Side-chain swaps in a nanobody designed against a RelE/ParE family toxin

The site on this target, a type II toxin-antitoxin system RelE/ParE family toxin from Bacillota, poses a problem of mixed chemistry. Its largely helical surface sets leucines and valines beside charged and polar residues, so a binder has to cover greasy patches without leaving buried charges unpaired. All structures and binding outcomes here are computed, not measured.

Target sequence: MGYKVESTRLAGQDLDEILNYMVKELGSPSAAVDFVDEVDSCYARLAEMPEMYEPCRDIRLKALGYRRAVIKNYVMIYKVVQSISTVFILRFFYGGRDYEKLL

Starting nanobody (VHH) sequence: DVQLVESGGGLVQAGGSLRLSCAASGFYLFLYNMYWGRQAPGKGREWVSGIRGGSGSTAYASSVKGRFTISRDNAKNTLYLQMNNLKPEDTALYYCARDLGPRSPSELDYWGQGTQVTVSS

Modelled complex:
Amino acid sequence: MGYKVESTRLAGQDLDEILNYMVKELGSPSAAVDFVDEVDSCYARLAEMPEMYEPCRDIRLKALGYRRAVIKNYVMIYKVVQSISTVFILRFFYGGRDYEKLL
Amino acid sequence: DVQLVESGGGLVQAGGSLRLSCAASGFYLFLYNMYWGRQAPGKGREWVSGIRGGSGSTAYASSVKGRFTISRDNAKNTLYLQMNNLKPEDTALYYCARDLGPRSPSELDYWGQGTQVTVSS
């Protein structure tokens, strides 16, 4: 069964910031390309297996149905809405950040 | 911050050529899927050509294949559409767009104001 994968405005902004950081601050266009490729691969897997990655550990976020996937040094937060067969990509955070407080 | 500015349109005789440009700012164009679309008066929008982020793989609508070439210059952060052997039916407002999502439309689909191409017979 194929799910739609949709990105929220905030997730798009997070991703833009990460990619700009990799090119501009890290000086590594190749790292940015690799990251985009891994994000695209993650989206493709979620379209086929929306619950492939684990729920968030935080009890409140878990109750909201939020899940997390690790991509390189970043964490992608998403939610599955089964009634419309859609995965919503909510945010991307640096993995060392205490991001659960931001959700 | 994200901005796309098209240029290079104009009036051209049938059989002629034009090169459209799309200058991108606020993001690194080579990382995103980019495409050209067009809209003729009284008609819906038509996808014309696309180029994938990273790999740079290209695709074309059947109506333009063999005549149009999409390309990019990563150093100038600019997308191009070389249009050869133009026909009156190519007359349209041409615009470039950025796609954030590989599977579904995104709220953050950015596009420019467009550049007019008019092909006289």
């Amino acid at each position: 069964m194929g799910y739609k994968v949709e990105s929220t405005r905030l997730a798009g902004q997070d991703l833009d910031e990460i990619l700009n950081y990799m090119v501009k601050e890290l000086g590594s266009p190749s790292a940015a390309v690799d990251f985009v490729d891994e994000v695209d691969s993650c989206y493709a897997r979620l379209a086929e297996m929306p619950e492939m990655y684990e729920p968030c550990r935080d009890i409140r976020l878990k109750a909201l149905g939020y899940r997390r996937a690790v991509i390189k040094n970043y964490v992608m937060i998403y939610k599955v809405v089964q009634s419309i067969s859609t995965v919503f990509i909510l945010r991307f955070f640096y993995g060392g950040r205490d991001y659960e407080k931001l959700l | 911050d994200v901005q796309l500015v098209e240029s290079g349109g104009g009036l051209v005789q049938a059989g002629g050529s034009l090169r459209l440009s799309c200058a991108a700012s606020g993001f690194y164009l080579f990382l995103y899927n980019m495409y050209w679309g067009r809209q003729a008066p009284g008609k819906g929008r038509e996808w014309v050509s696309g180029i994938r982020g990273g790999s740079g793989s290209t695709a074309y609508a059947s109506s333009v294949k063999g005549r149009f070439t999409i390309s990019r210059d990563n150093a100038k952060n600019t997308l191009y559409l070389q249009m050869n052997n133009l026909k009156p039916e190519d007359t349209a407002l041409y615009y470039c767009a950025r796609d954030l999502g590989p599977r579904s439309p995104s709220e953050l689909d950015y596009w420019g104001q467009g550049t007019q191409v008019t092909v006289s017979s």

Numbering is sequential along each chain and follows no antibody scheme. Each variant is made from the running best, initially the starting design, and compared with it. A swap is carried forward only where stated.

What does S106D, in the binder's CDR3 loop, do to the complex?

Prediction: The modelled interaction gets weaker. S106 has no steady contact with the target, and with aspartate the binder cannot be placed reliably. The added charge may disturb the loop, but the contacts offer no explanation.

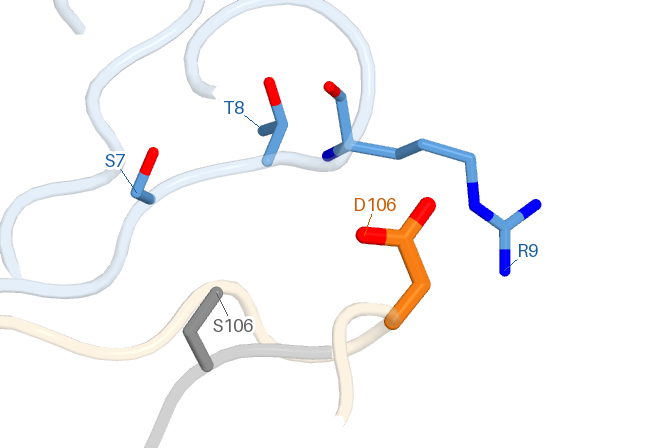
S106D is laid onto the earlier design's pose near target S7, T8 and R9, with the old side chain gray, the new one orange and target residues blue. Dashes in these pictures mark polar contacts in a single prediction; the text goes by what most predictions agree on, which may be fewer bonds.

How does L108F, which puts an aromatic ring in CDR3, affect binding?

Prediction: It is expected to enhance affinity, and the variant becomes the running best. Leucine makes no lasting target contact, whereas phenylalanine rests against target R9, plausibly because a broad ring suits the flat, charged end of arginine. The gain comes even though binder L31 loses target V36 and binder P102 loses target Y43.

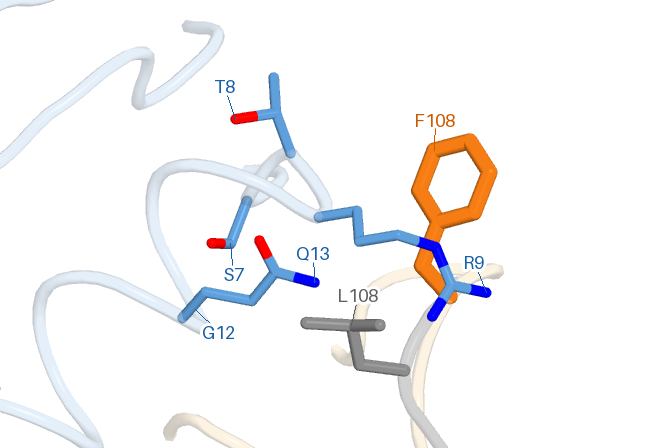
L108F is shown with target S7, T8, R9, G12 and Q13.

What follows from L31Y in the binder's CDR1 loop?

Prediction: The swap is predicted to destabilize the complex severely. L31 sits among the nonpolar target residues L19, A32 and V33, and the tyrosine variant has no dependable pose. A larger, hydroxyl-bearing ring probably fits this patch poorly.

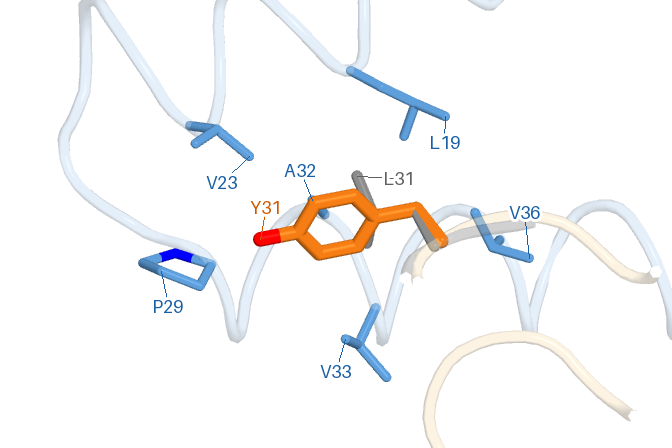
L31Y is shown among target L19, V23, P29, A32, V33 and V36.

Does R98K, trading one positive CDR3 side chain for another, matter?

Prediction: Expected affinity stays about the same, and the running best keeps arginine. Either residue forms a salt bridge with target D16, which suggests that the charge counts for more than the group carrying it. Binder P102 regains target Y43 without evident benefit.

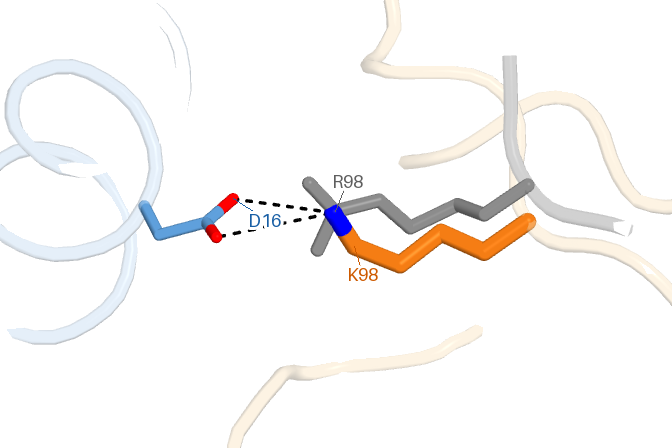
R98K is shown beside target D16.

How does the design respond to F27T in CDR1?

Prediction: The modelled interaction gets much weaker. F27 only grazes target N20, yet with threonine no reliable binding arrangement emerges. So light a contact hardly explains the loss, and the ring may instead support the shape of CDR1.

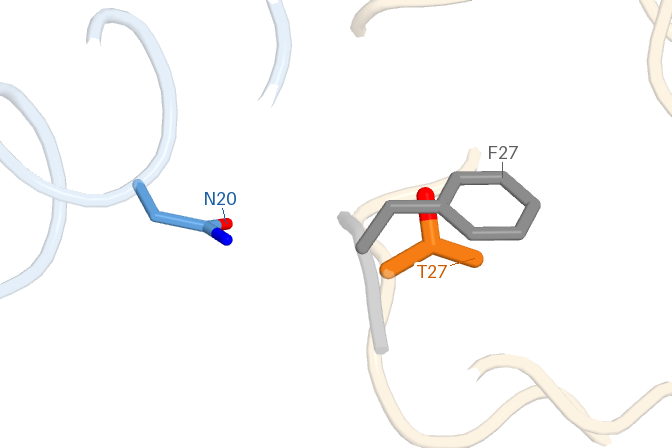
F27T is shown near target N20.

What happens when D99P places a proline in CDR3?

Prediction: The swap is predicted to stabilize the complex and joins L108F in the running best. Neither residue at position 99 holds a steady target contact. Farther along the loop, binder R103 gains contact with target V36 and a salt bridge to target D37, while binder Y32 in CDR1 loses target L19. Proline restricts the backbone and may favor a loop shape that presents R103, though removing the charge could also contribute.

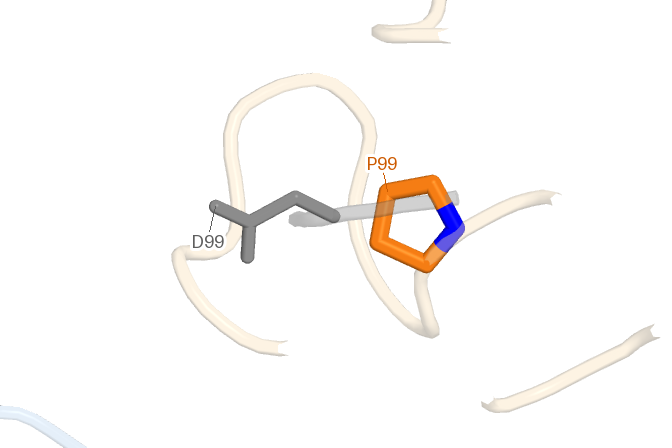
D99P is shown with no target residue close enough to be drawn.

What is the effect of Y32R, which adds a positive charge to CDR1?

Prediction: It is expected to reduce affinity. Tyrosine hydrogen-bonds to target D16, whereas arginine forms a salt bridge there and touches target L15, and the pose shifts. Binder L31, R52 and P102 pick up target V36, D40 and Y43, respectively, but binder G26, F30 and P102 lose target N20, P29 and L15. The new pairings apparently do not repay the disruption of the earlier fit.

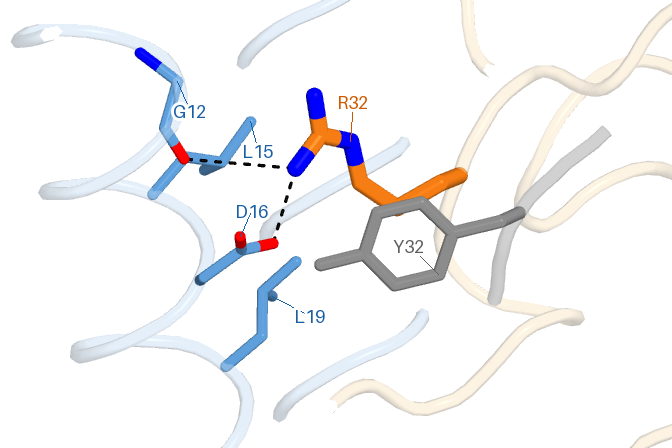
Y32R is shown with target G12, L15, D16 and L19.

How does L100Q, bringing a polar amide into CDR3, fare?

Prediction: A weaker modelled interaction results. Leucine lies against target S7, R9 and G12, and glutamine retains only R9, perhaps because an amide is harder to bury. The salt bridge from binder R98 to target D16 also goes, as do the contacts of binder G26 with target N20 and binder P102 with target V36. New links from binder R52 to target D40 and binder P102 to target D16 do not compensate.

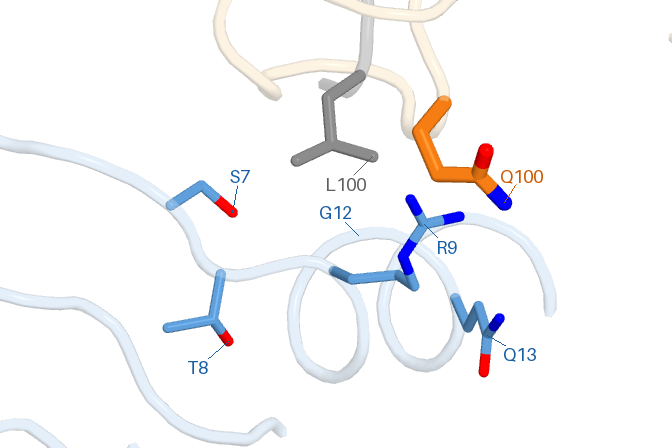
L100Q is shown with target S7, T8, R9, G12 and Q13.

What does L100H do at the same CDR3 position?

Prediction: Histidine is expected to reduce affinity sharply. It keeps leucine's contacts with target S7 and R9 and adds a hydrogen bond to the R9 backbone, but gives up G12. A flat, polar ring may fit poorly beside that glycine, although the contacts alone do not explain so large a drop.

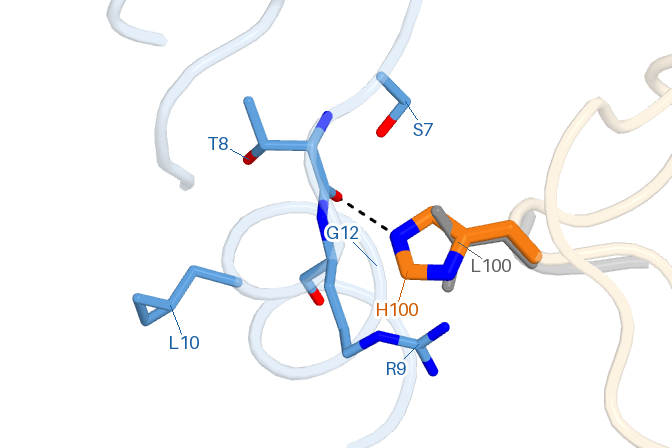
L100H is shown with target S7, T8, R9, L10 and G12.

What comes of Y32N, with its shorter polar side chain in CDR1?

Prediction: The complex is predicted to be greatly destabilized. Tyrosine's hydrogen bond to target D16 disappears, and asparagine finds no steady partner. The pose shifts, and the backbone of binder G26 loses its hydrogen bond to target N20. Since arginine also moves the pose, tyrosine's particular shape and reach seem to help seat the binder.

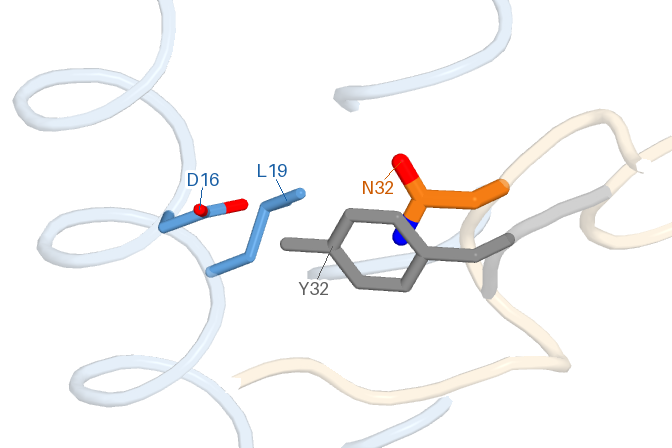
Y32N is shown near target D16 and L19.

How does L31W in CDR1 change the interaction?

Prediction: The modelled interaction gets far weaker. Where leucine nestles against target L19, A32 and V33, tryptophan leaves the binder's placement uncertain. Tryptophan is largely hydrophobic, so greasiness alone seems insufficient here, and its bulk is a likely obstacle.

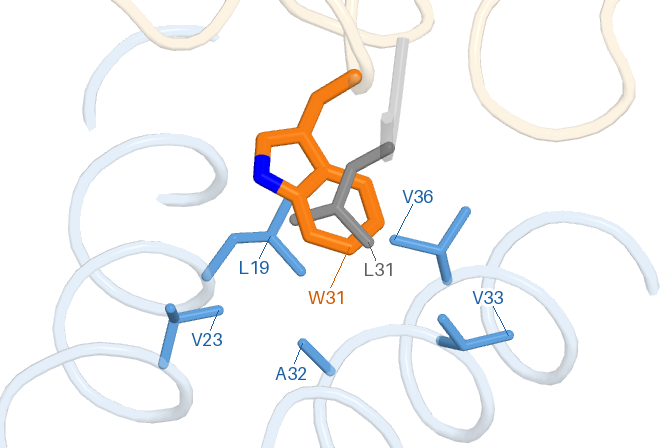
L31W is shown among target L19, V23, A32, V33 and V36.

What about L31R, which makes that CDR1 side chain long and charged?

Prediction: This swap is expected to reduce affinity greatly. No trustworthy pose replaces the one in which leucine meets target L19, A32 and V33, a patch with nothing to balance a charge. Together, tyrosine, tryptophan and arginine point to a need for a compact, nonpolar residue.

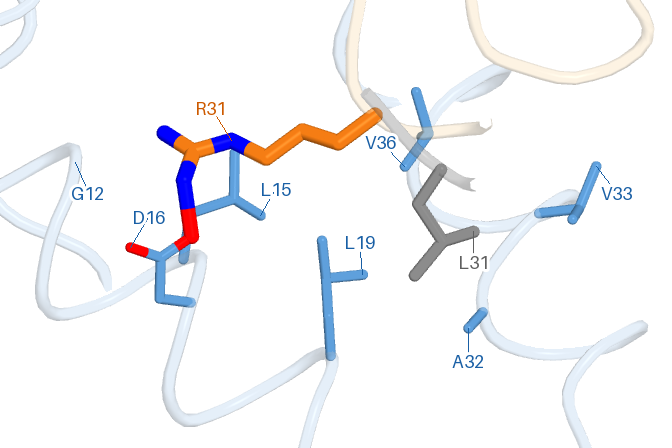
L31R is shown with target residues including D16, L19, A32 and V33.

What results when D109A removes a negative charge from CDR3?

Prediction: The modelled interaction gets stronger, and the running best now carries L108F+D99P+D109A. Aspartate and alanine both merely brush target R9, while binder F30 gains contact with target V23. The local contacts do not explain the improvement, which may come indirectly from how the loops settle without the carboxylate.

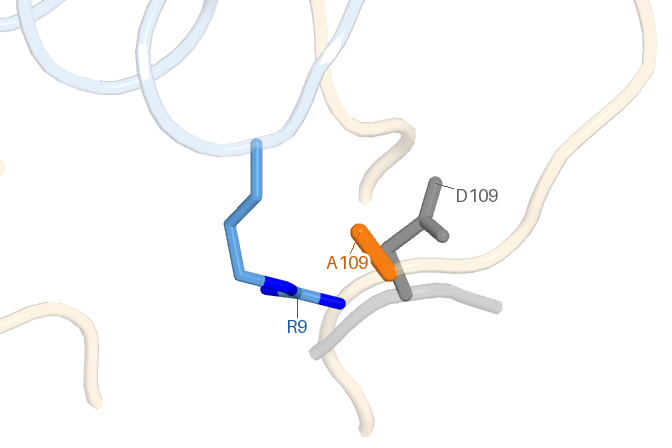
D109A is shown beside target R9.

How does A109R, placing a positive charge at that position, compare?

Prediction: Predicted stability is essentially unchanged, so alanine stays. Alanine has only a glancing contact with target R9, and arginine brings a like charge close to it without evident cost. With both doing better than aspartate, the absence of the acid may matter more than small size.

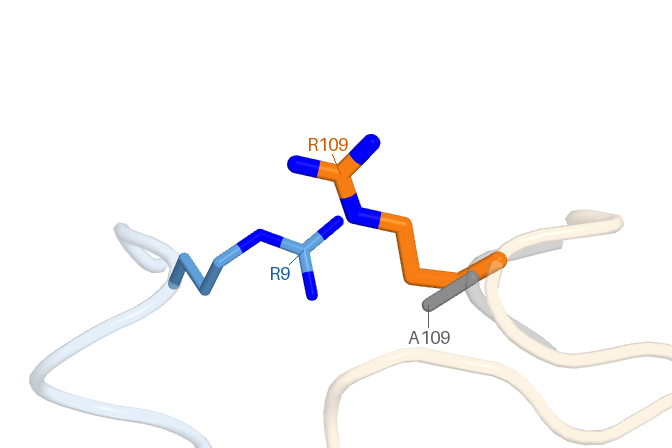
A109R is shown beside target R9.

What does the nonpolar ring of L100F do in CDR3?

Prediction: It is predicted to destabilize the complex. Phenylalanine keeps target S7 and R9 but exchanges G12 for T8, and binder F30 loses target V23. Glutamine and histidine also forfeit G12, suggesting that leucine's branched shape suits the surface beside this glycine.

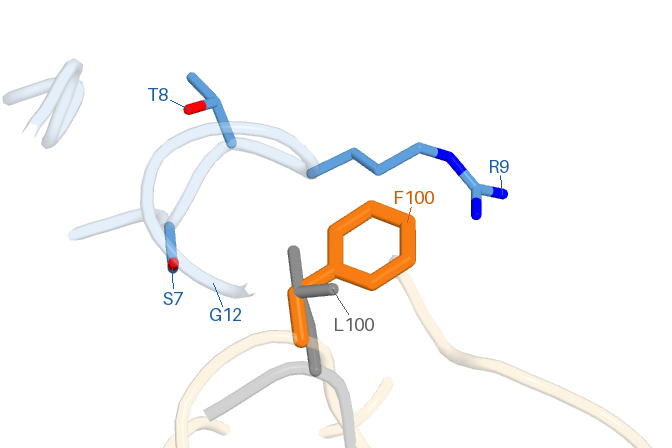
L100F is shown with target S7, T8, R9 and G12.

How does Y28T in CDR1 affect the design?

Prediction: Threonine is expected to reduce affinity. Tyrosine lies across target N20 and V23, which the shorter residue only skims. Binder F30 also loses target V23 and P29, and binder L100 loses target G12, although binder Y32 regains target L19. The ring's broad surface probably helps hold the wider interface in place.

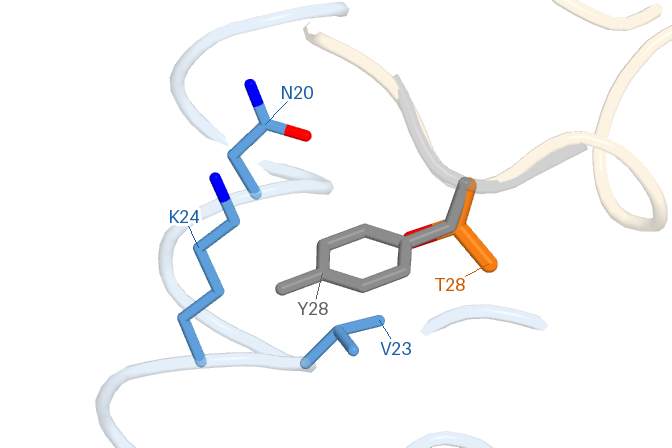
Y28T is shown with target N20, V23 and K24.

What happens with F30L, exchanging one hydrophobic CDR1 residue for another?

Prediction: The modelled interaction weakens. Phenylalanine spans target V23, P29 and V33, while leucine keeps just a faint contact with V33. The smaller side chain appears unable to cover this broad nonpolar surface.

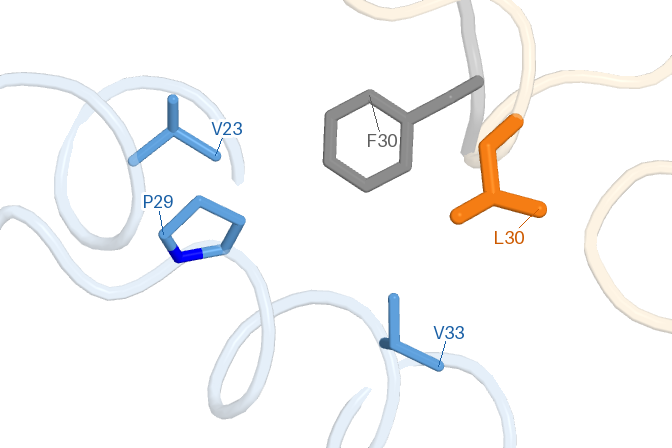
F30L is shown with target V23, P29 and V33.

What is the effect of Y28F, which removes a hydroxyl from CDR1?

Prediction: Expected affinity is much the same, and the running best retains tyrosine. Phenylalanine preserves the contacts with target N20 and V23 and also reaches K24. Set beside the threonine result, this suggests that the ring does the work and the hydroxyl is dispensable.

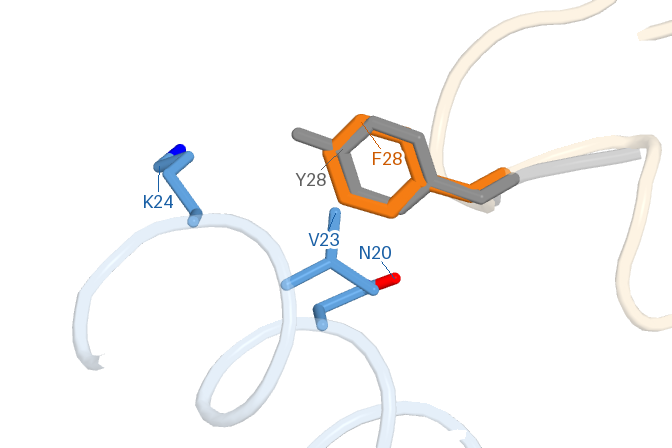
Y28F is shown with target N20, V23 and K24.

How does F27Q in CDR1 turn out?

Prediction: Glutamine is predicted to destabilize the complex. Like phenylalanine, it makes only marginal contact with target N20, but binder L100 loses target G12. As with threonine at this position, the cost seems indirect, consistent with a structural role for the ring.

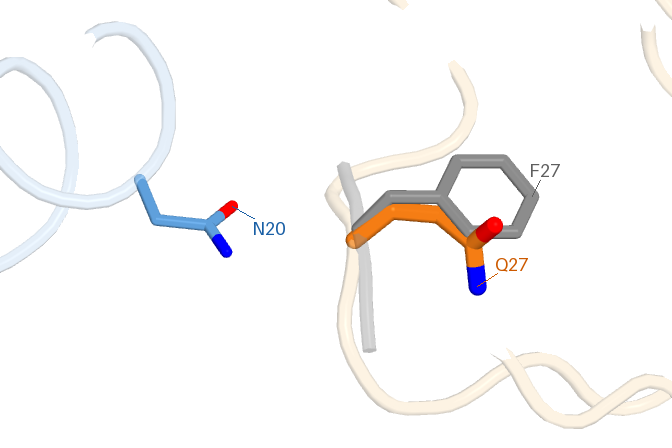
F27Q is shown near target N20.

The best design overall is L108F+D99P+D109A. Its modelled interaction is far stronger than that of the starting design, and its interface is predicted with confidence.

Final sequence: DVQLVESGGGLVQAGGSLRLSCAASGFYLFLYNMYWGRQAPGKGREWVSGIRGGSGSTAYASSVKGRFTISRDNAKNTLYLQMNNLKPEDTALYYCARPLGPRSPSEFAYWGQGTQVTVSS

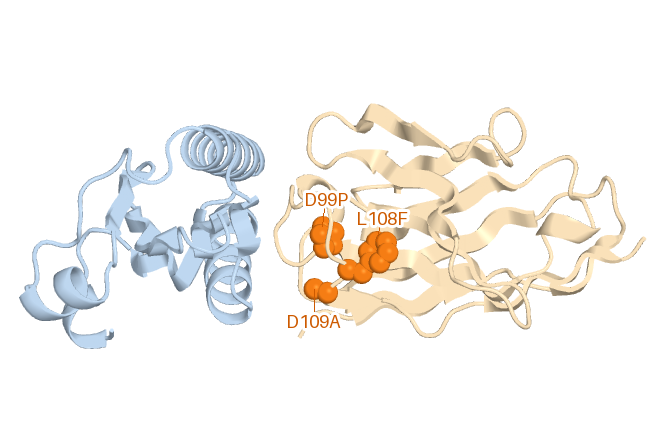
The whole final complex is shown with the target pale blue, the binder pale orange and the side chains that differ from the start as orange spheres.

Against this target, the predictions favor a CDR1 with closely fitted nonpolar side chains: an aromatic ring at position 28 for target N20 and V23, phenylalanine at 30 across target V23, P29 and V33, and a compact leucine at 31 among target L19, A32 and V33. Target D16 is best served by tyrosine at binder position 32 and a positive residue, arginine or lysine, at 98. The backbone of binder G26 adds a hydrogen bond to target N20.

In CDR3, they favor leucine at 100 against target S7, R9 and G12. Binder P102 covers target L15, L19 and V36, and binder R103 touches target V36 and D40 and pairs with D37, though neither position is varied here. Binder residues with little or no direct contact in the final complex also count, with phenylalanine preferred at 27 and 108, proline at 99, and alanine or arginine at 109.

The predictions disfavor bulky or charged replacements at 31, loss of the ring at 27, 28, 30 or 32, polar or aromatic residues at 100, and aspartate at 99, 106 or 109. They also give little reason to pursue an extra salt bridge or hydrogen bond at the expense of the existing fit.